# Substitutions in a minibinder against DinB

The target is the damage-inducible protein DinB from Bacillaceae.

Target sequence: MKELTLQLFDYHFWANEKLLQHLQGLPKGIYLSKVESVFPSIAETFGHMVAADEVWYSRLKGESLSQLATKKFRSIEETSIVSAALYNEIKHFLTKTENFERMIHYNNMKGDPFNNKMSEIVHHMVNHGTYHRGNISAMIRQMGFEGISTDYIVYLRIKHNQVMP

Starting binder sequence: GKAEEAAADAKRDPLYKRMAAAFTVTGSPSQESKPEAVKERQLDLIGEMMRLLEQLLGAEDTDVEKRLSLIEQMEAALAELEKLNQ

Predicted starting complex, target first:
Amino acid sequence: MKELTLQLFDYHFWANEKLLQHLQGLPKGIYLSKVESVFPSIAETFGHMVAADEVWYSRLKGESLSQLATKKFRSIEETSIVSAALYNEIKHFLTKTENFERMIHYNNMKGDPFNNKMSEIVHHMVNHGTYHRGNISAMIRQMGFEGISTDYIVYLRIKHNQVMP
Amino acid sequence: GKAEEAAADAKRDPLYKRMAAAFTVTGSPSQESKPEAVKERQLDLIGEMMRLLEQLLGAEDTDVEKRLSLIEQMEAALAELEKLNQ
């Protein structure tokens, strides 16, 4: 359980970095460009993903974040800095965790109580990230540019076959 | 003055790119074998840089002396992180 959960989170970190690196190679300005979608830009989609991860991380730590504000990233570099700092901290926390089956008690934004295993919460963070990376991929293609694969199997092939490039 | 504001702006963008790269390396598999004390120092440096970044983002654009001082402190922390990543 611990090994698989750590691997999934490492994938989440890798997938976000790979997508941000791809965006760096595209024309300047598409990151902040308005799109007709659930989120008004690629930057705001990343902002939602990172903000959600902060909330879940606070719950994993047994803390209560009272703020609901989305991250408002102004550049790919700012997104990379903030997300990488967060994900380094989360990875370290998970590495030091011994019991991934521990029940985490938390309230939703309406104050309703819930509980989930620590492993289930990490899996949710990764699945939620995959969902939003899919949205970002679609936005890139709608703007007329090529996407990049962040499939989990691509990450596994790199991890198992070679030292990272 | 205006020249000093331009100097601060010119330092900020390369700093952001270096920070992003260094933070990504810190999270990579290449760092897993490092001593625990080194990995803890890497995280402390990231935390310090994030605290300094928050202050930098809150500073007035015209407060050039404060902005340059924060950038210099961030550059010092970043140089140490880059060394530890090797």

All structures here are computed, and every statement about binding is a prediction drawn from a modelled interface, not a measurement.

## Glycine 27 to alanine

What does a methyl group do in the binder's first helix, if we change glycine 27 to alanine? The modelled interaction stays about as strong. Gly27 hydrogen-bonds through its backbone to the target's Asn88 and Lys91, and alanine keeps those bonds. Both Ala27 and the binder's Thr24 now touch the target's Phe13, but that apparently counts for little. The starting design remains the parent, the design on which the next round builds.

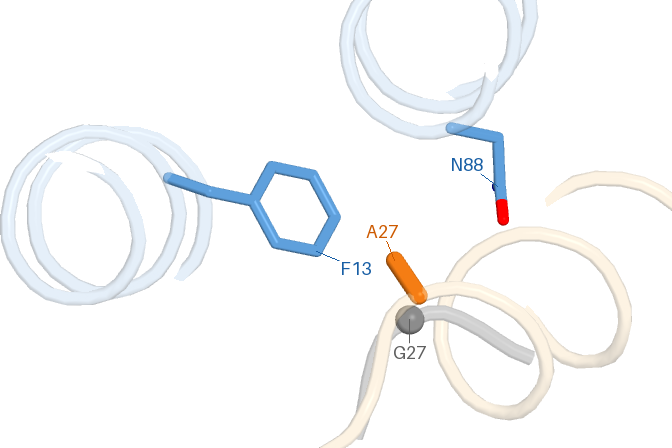
Glycine 27 to alanine near the target's Phe13 and Asn88, with the old side chain gray, the new one orange and target residues blue. The close-ups each come from a single predicted structure, whose polar contacts are dashed; the text goes by what most predictions agree on, which may be fewer bonds.

## Threonine 24 to lysine, threonine 26 to serine

What if we take threonine 24 to lysine and threonine 26 to serine? The modelled interface holds level. Lys24 still rests against the target's Glu17 but lacks threonine's hydrogen bond to it, and the smaller Ser26 only grazes the target's Asn88. Meanwhile, the binder's Glu40 gains a hydrogen bond to the target's His92, and its Leu43 reaches the target's Glu89. Losses and gains may cancel, and neither substitution is kept.

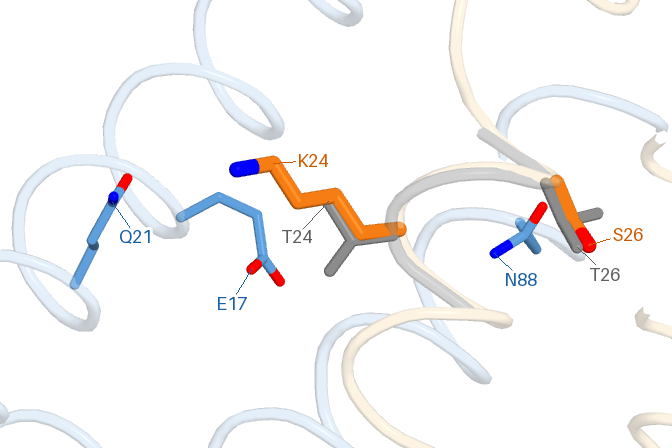
Threonine 24 to lysine and threonine 26 to serine, with the target's Glu17, Gln21 and Asn88.

## Threonine 24 to aspartate, leucine 43 to alanine

How does the binder respond to threonine 24 to aspartate, together with leucine 43 to alanine in the second helix? The modelled interaction gets much weaker. Asp24 puts a negative charge beside the target's Glu17, where there was a hydrogen bond. Leu43 lay against the target's Asn88 and His92, whereas alanine reaches only His92.

The binder settles differently, making some new contacts, but its Phe23, Thr26 and Gly27 all let go of Asn88. Repulsion and lost packing are both plausible causes, and this round cannot separate them. The parent stands.

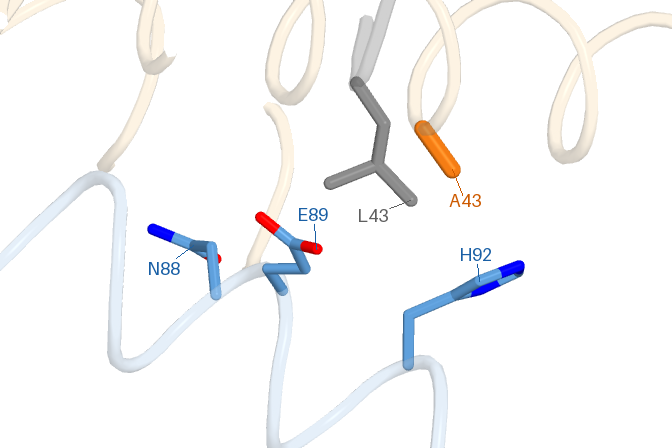
Leucine 43 to alanine, with the target's Asn88, Glu89 and His92.

## Phenylalanine 23 to tyrosine, leucine 43 to tyrosine

Suppose we change phenylalanine 23 to tyrosine, in the first helix, and leucine 43 to tyrosine: what follows? The modelled interface deteriorates sharply. Yet Tyr23 covers the target's Ile81, Ala84 and Ala85 as phenylalanine did, retaining the backbone hydrogen bond to Asn88, and Tyr43 still meets Asn88 and His92. The binder's Glu40 even bonds to His92. The contacts do not explain the result, although burying a hydroxyl or accommodating a bulkier ring can be costly. Both substitutions are dropped.

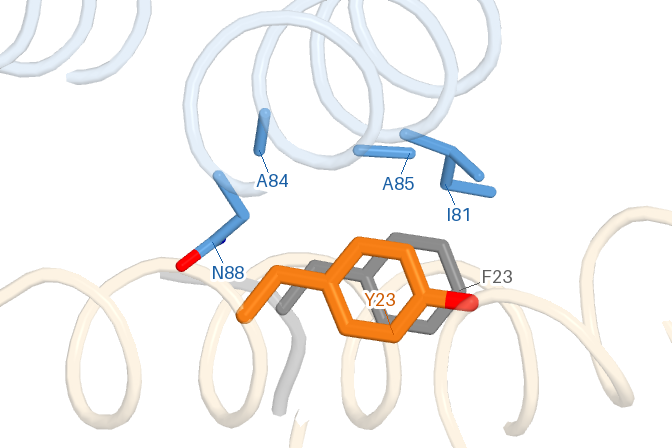
Phenylalanine 23 to tyrosine, with the target's Ile81, Ala84, Ala85 and Asn88.

## Alanine 20 to phenylalanine, leucine 43 to glutamate

Where does alanine 20 to phenylalanine, paired with leucine 43 to glutamate, leave us? With a far weaker modelled interaction. Ala20, in the first helix, only skimmed the target's Glu77, Ser80 and Ile81, while the ring presses against Ser80 and Ala84. Glu43 keeps the contact with the target's His92 but gives up Asn88. Replacing a hydrophobic side chain with a charged one may cost more than the ring adds, or the ring itself may crowd the interface. The parent is unchanged.

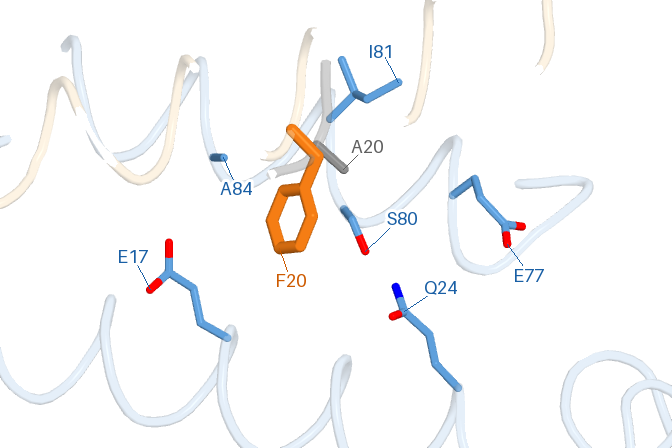
Alanine 20 to phenylalanine, with target residues including Glu77, Ser80, Ile81 and Ala84.

## Glycine 47 to arginine, leucine 57 to arginine

What comes of glycine 47 to arginine and leucine 57 to arginine, both in the second helix? The modelled interaction gets stronger. Neither original residue had a lasting contact with the target. Now Arg47 lies along the target's Glu89 and forms a salt bridge with it, while Arg57 forms another with Glu78. The binder's Glu40 also bonds to the target's His92, and its Leu43 reaches Glu89.

Long, positive side chains seem to suit these acidic residues, though we cannot divide the credit between the arginines. This design becomes the parent.

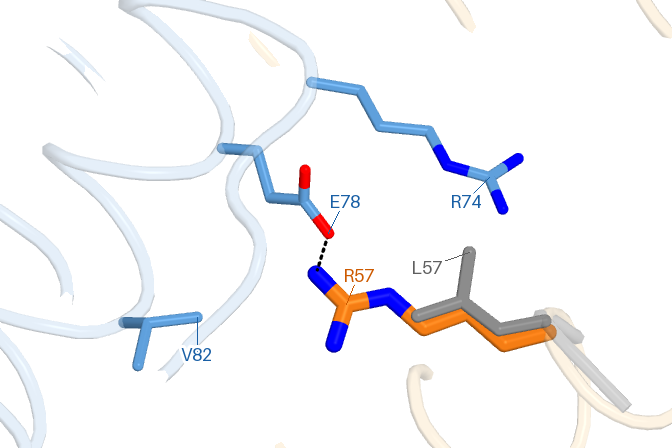
Leucine 57 to arginine, with the target's Arg74, Glu78 and Val82.

## Glycine 27 to alanine on the arginine parent

Does glycine 27 to alanine behave differently with the arginines in place? No, the modelled interface is again essentially unchanged. The backbone bonds to the target's Asn88 and Lys91 persist, the binder's Ala27 and Thr24 touch the target's Phe13, and its Tyr16 picks up the target's Glu78. Extra contacts evidently need not mean stronger predicted binding. Gly27 stays.

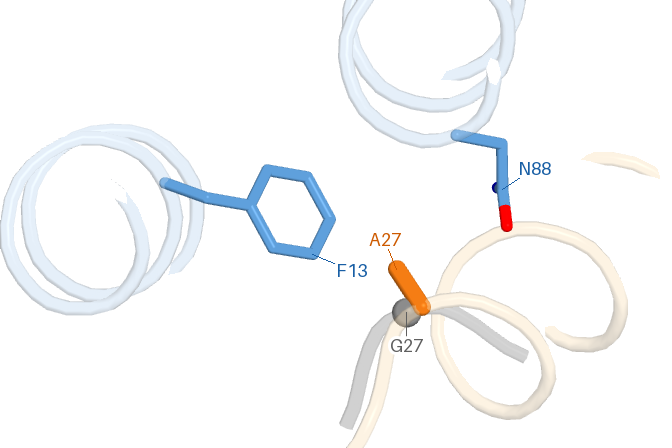
Glycine 27 to alanine, with the target's Phe13 and Asn88.

## Tyrosine 16 to asparagine, arginine 47 to glutamate

What happens with tyrosine 16 to asparagine, in the first helix, plus arginine 47 to glutamate? The modelled interaction weakens. Asn16 still touches the target's Ile81, although a small polar amide is a less natural partner for isoleucine than an aromatic ring. At binder position 47, the salt bridge with the target's Glu89 gives way to two neighbouring negative charges. That reversal is a likely contributor, but it is not tested alone. The parent keeps Tyr16 and Arg47.

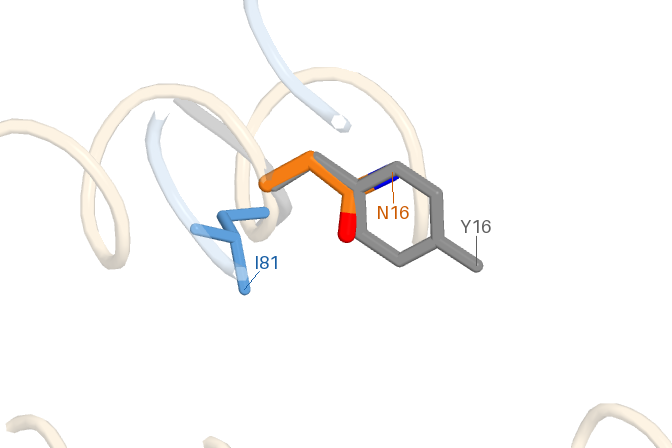
Tyrosine 16 to asparagine, with the target's Ile81.

## Phenylalanine 23 to isoleucine

What is the effect of phenylalanine 23 to isoleucine on its own? The modelled interface shows little change. Ile23 no longer reaches the target's Ile81, but it sits against Ala84 and Ala85 and keeps the backbone bond to Asn88. A hydrophobic side chain seems sufficient here even without a ring. With nothing gained, Phe23 is retained.

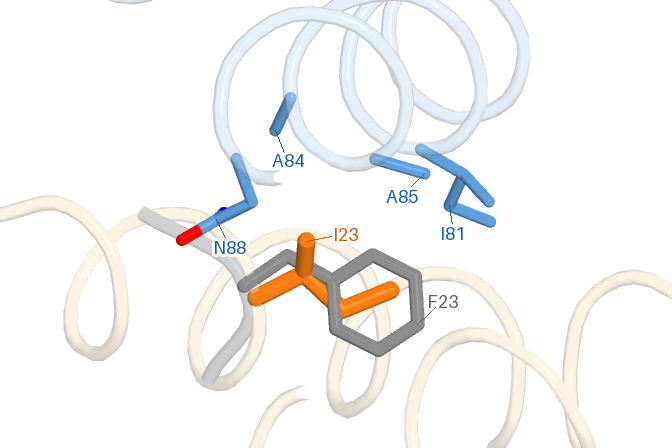
Phenylalanine 23 to isoleucine, with the target's Ile81, Ala84, Ala85 and Asn88.

## Arginine 47 to proline, lysine 66 to glycine

How do arginine 47 to proline and, in the third helix, lysine 66 to glycine play out? The modelled interface deteriorates. Pro47 loses arginine's packing and salt bridge with the target's Glu89. The binder's Leu43 also leaves Glu89, and its Glu40 no longer bonds to the target's His92. Binder position 66 makes no persistent contact as either residue.

The lost bridge may be responsible, but proline and glycine both tend to destabilize helices, so either could also act through the fold. Neither is carried forward.

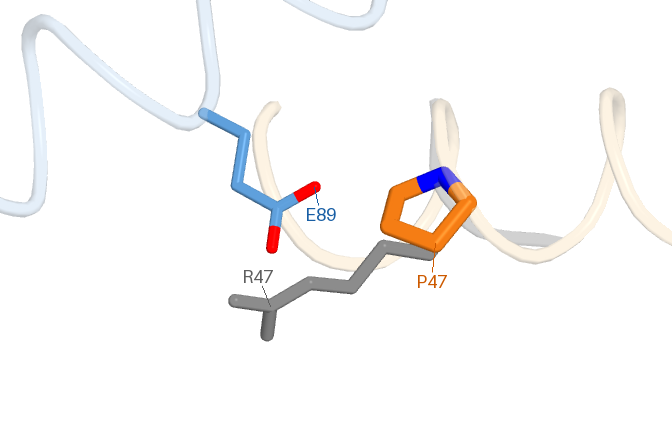
Arginine 47 to proline, with the target's Glu89.

## Leucine 53 to phenylalanine

What does leucine 53 to phenylalanine do in the second helix? It improves the modelled interface. Leu53 only brushed the target's Ile81, whereas the ring lies across Glu78, Ile81 and Val82. The binder's Tyr16 gains contact with Glu78 too.

Because this is a single substitution, we can give it the credit. The larger side chain probably covers hydrophobic surface that leucine could not quite reach, next to where the binder's Met50 already meets the target's Ile81 and Val82. The Phe53 design is the new parent.

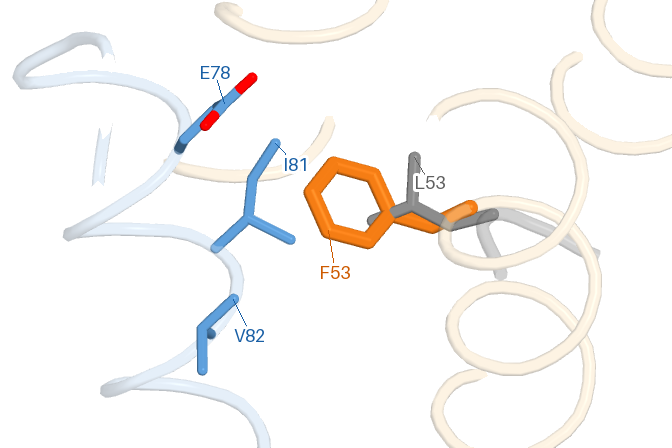
Leucine 53 to phenylalanine, with the target's Glu78, Ile81 and Val82.

## Glutamate 36 to methionine

And if we change glutamate 36 to methionine in the same helix? The modelled interaction is about as strong as before. Glu36 formed a salt bridge with the target's Lys96, which uncharged methionine cannot do, and Met36 makes only glancing contact with His92. This bridge seems to contribute little, perhaps because the binder's Glu40 also pairs with Lys96 in the parent. Glu36 remains.

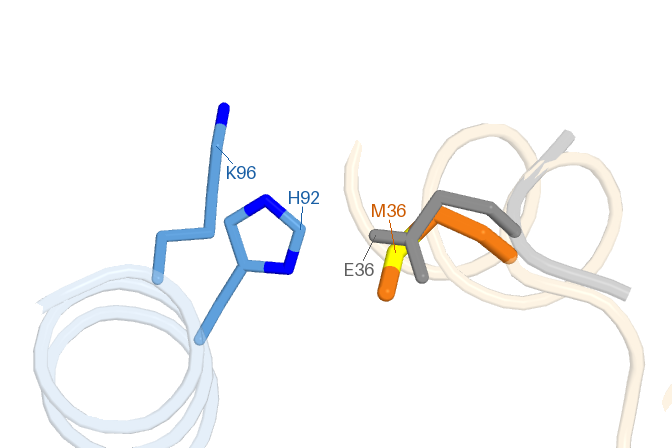
Glutamate 36 to methionine, with the target's His92 and Lys96.

## Phenylalanine 23 to arginine, leucine 43 to valine

What should we expect from phenylalanine 23 to arginine with leucine 43 to valine? A large deterioration of the modelled interface. Arg23 keeps the target's Ala85 but loses Ile81 and the backbone bond to Asn88. The shorter Val43 has no regular contact where leucine met the target's Asn88, Glu89 and His92.

The binder moves, and its Thr24 and Thr26 part from the target's Glu17 and Asn88, respectively. New contacts, including a salt bridge from binder Asp61 to target Arg74, do not compensate. A charge on a hydrophobic patch and a shortened side chain could each be to blame. The pair is discarded.

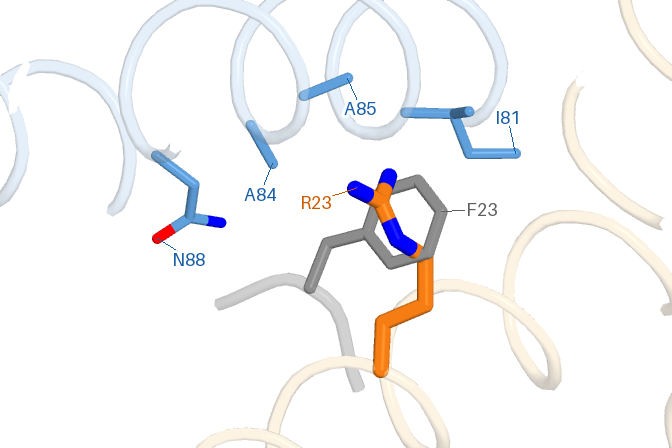
Phenylalanine 23 to arginine, with the target's Ile81, Ala84, Ala85 and Asn88.

## Glutamate 36 to leucine, isoleucine 46 to methionine

What about glutamate 36 to leucine alongside isoleucine 46 to methionine, both in the second helix? The modelled interaction holds steady. Leu36 gives up the salt bridge to the target's Lys96 and hardly reaches His92, much as methionine did there. Met46 meets the target's Ala85 and Asn88 just as isoleucine does, suggesting that either hydrophobic shape fits. The parent is kept.

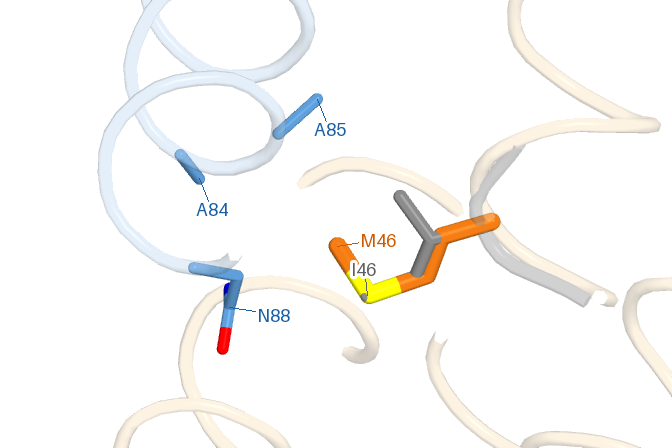
Isoleucine 46 to methionine, with the target's Ala84, Ala85 and Asn88.

## Proline 29 to methionine

What changes with proline 29 to methionine, in the loop after the binder's first helix? Very little, as far as the strength of the modelled interaction goes. Proline had no sustained contact, while methionine reaches the target's Lys159. A lone contact from a loop may bury too little surface to matter, and Pro29 stays.

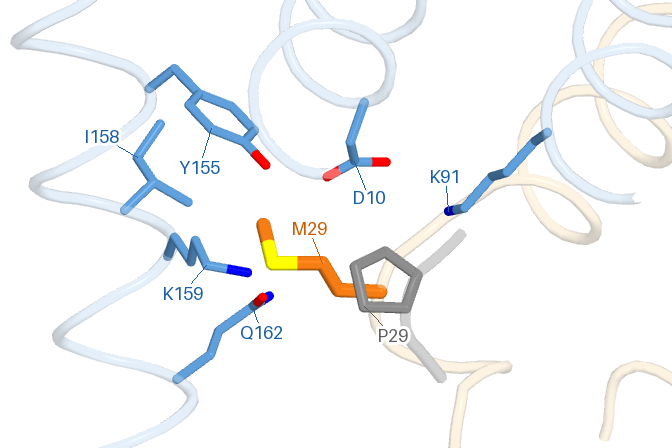
Proline 29 to methionine, with target residues including Tyr155, Ile158 and Lys159.

## What DinB wants from a binder

The best design overall carries glycine 47 to arginine, leucine 53 to phenylalanine and leucine 57 to arginine. Its modelled interaction is far stronger than the starting design's, and its interface is predicted with confidence.

Final binder sequence: GKAEEAAADAKRDPLYKRMAAAFTVTGSPSQESKPEAVKERQLDLIREMMRLFEQLRGAEDTDVEKRLSLIEQMEAALAELEKLNQ

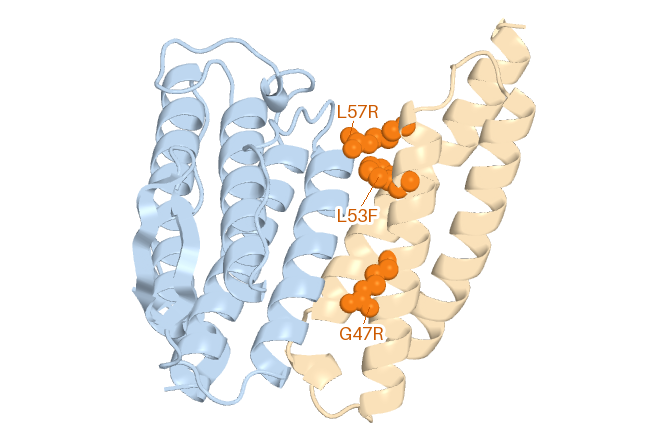
The final complex, with the target pale blue, the binder pale orange and side chains that differ from the start as orange spheres.

The predictions favor hydrophobic cover over the target's Ile81, Val82 and Ala85, supplied by the binder's Tyr16, Met19, Phe23, Ile46, Met50 and Phe53. At position 53 they prefer phenylalanine to leucine, while isoleucine is tolerated at 23 and methionine appears acceptable at 46. They also favor keeping Leu43 against the target's Asn88, Glu89 and His92: every design that replaces it fares far worse, though each carries a second substitution. The backbone bonds from binder positions 23 and 27 to Asn88 persist in the best design.

Around this core, the predictions favor positive charge facing the target's glutamates, most clearly Arg47 opposite Glu89. Arg57 arrives with it, but its bridge to Glu78 is not among the final model's contacts, so its role is less certain. Changes at binder positions 27, 29 and 36 make little difference.

The designs predicted to bind more weakly suggest what to avoid: acidic side chains facing the target's Glu17 or Glu89, polar or charged replacements at binder positions 16 and 23, and proline or glycine introduced into the helices. Each of these cautions is an inference from paired substitutions.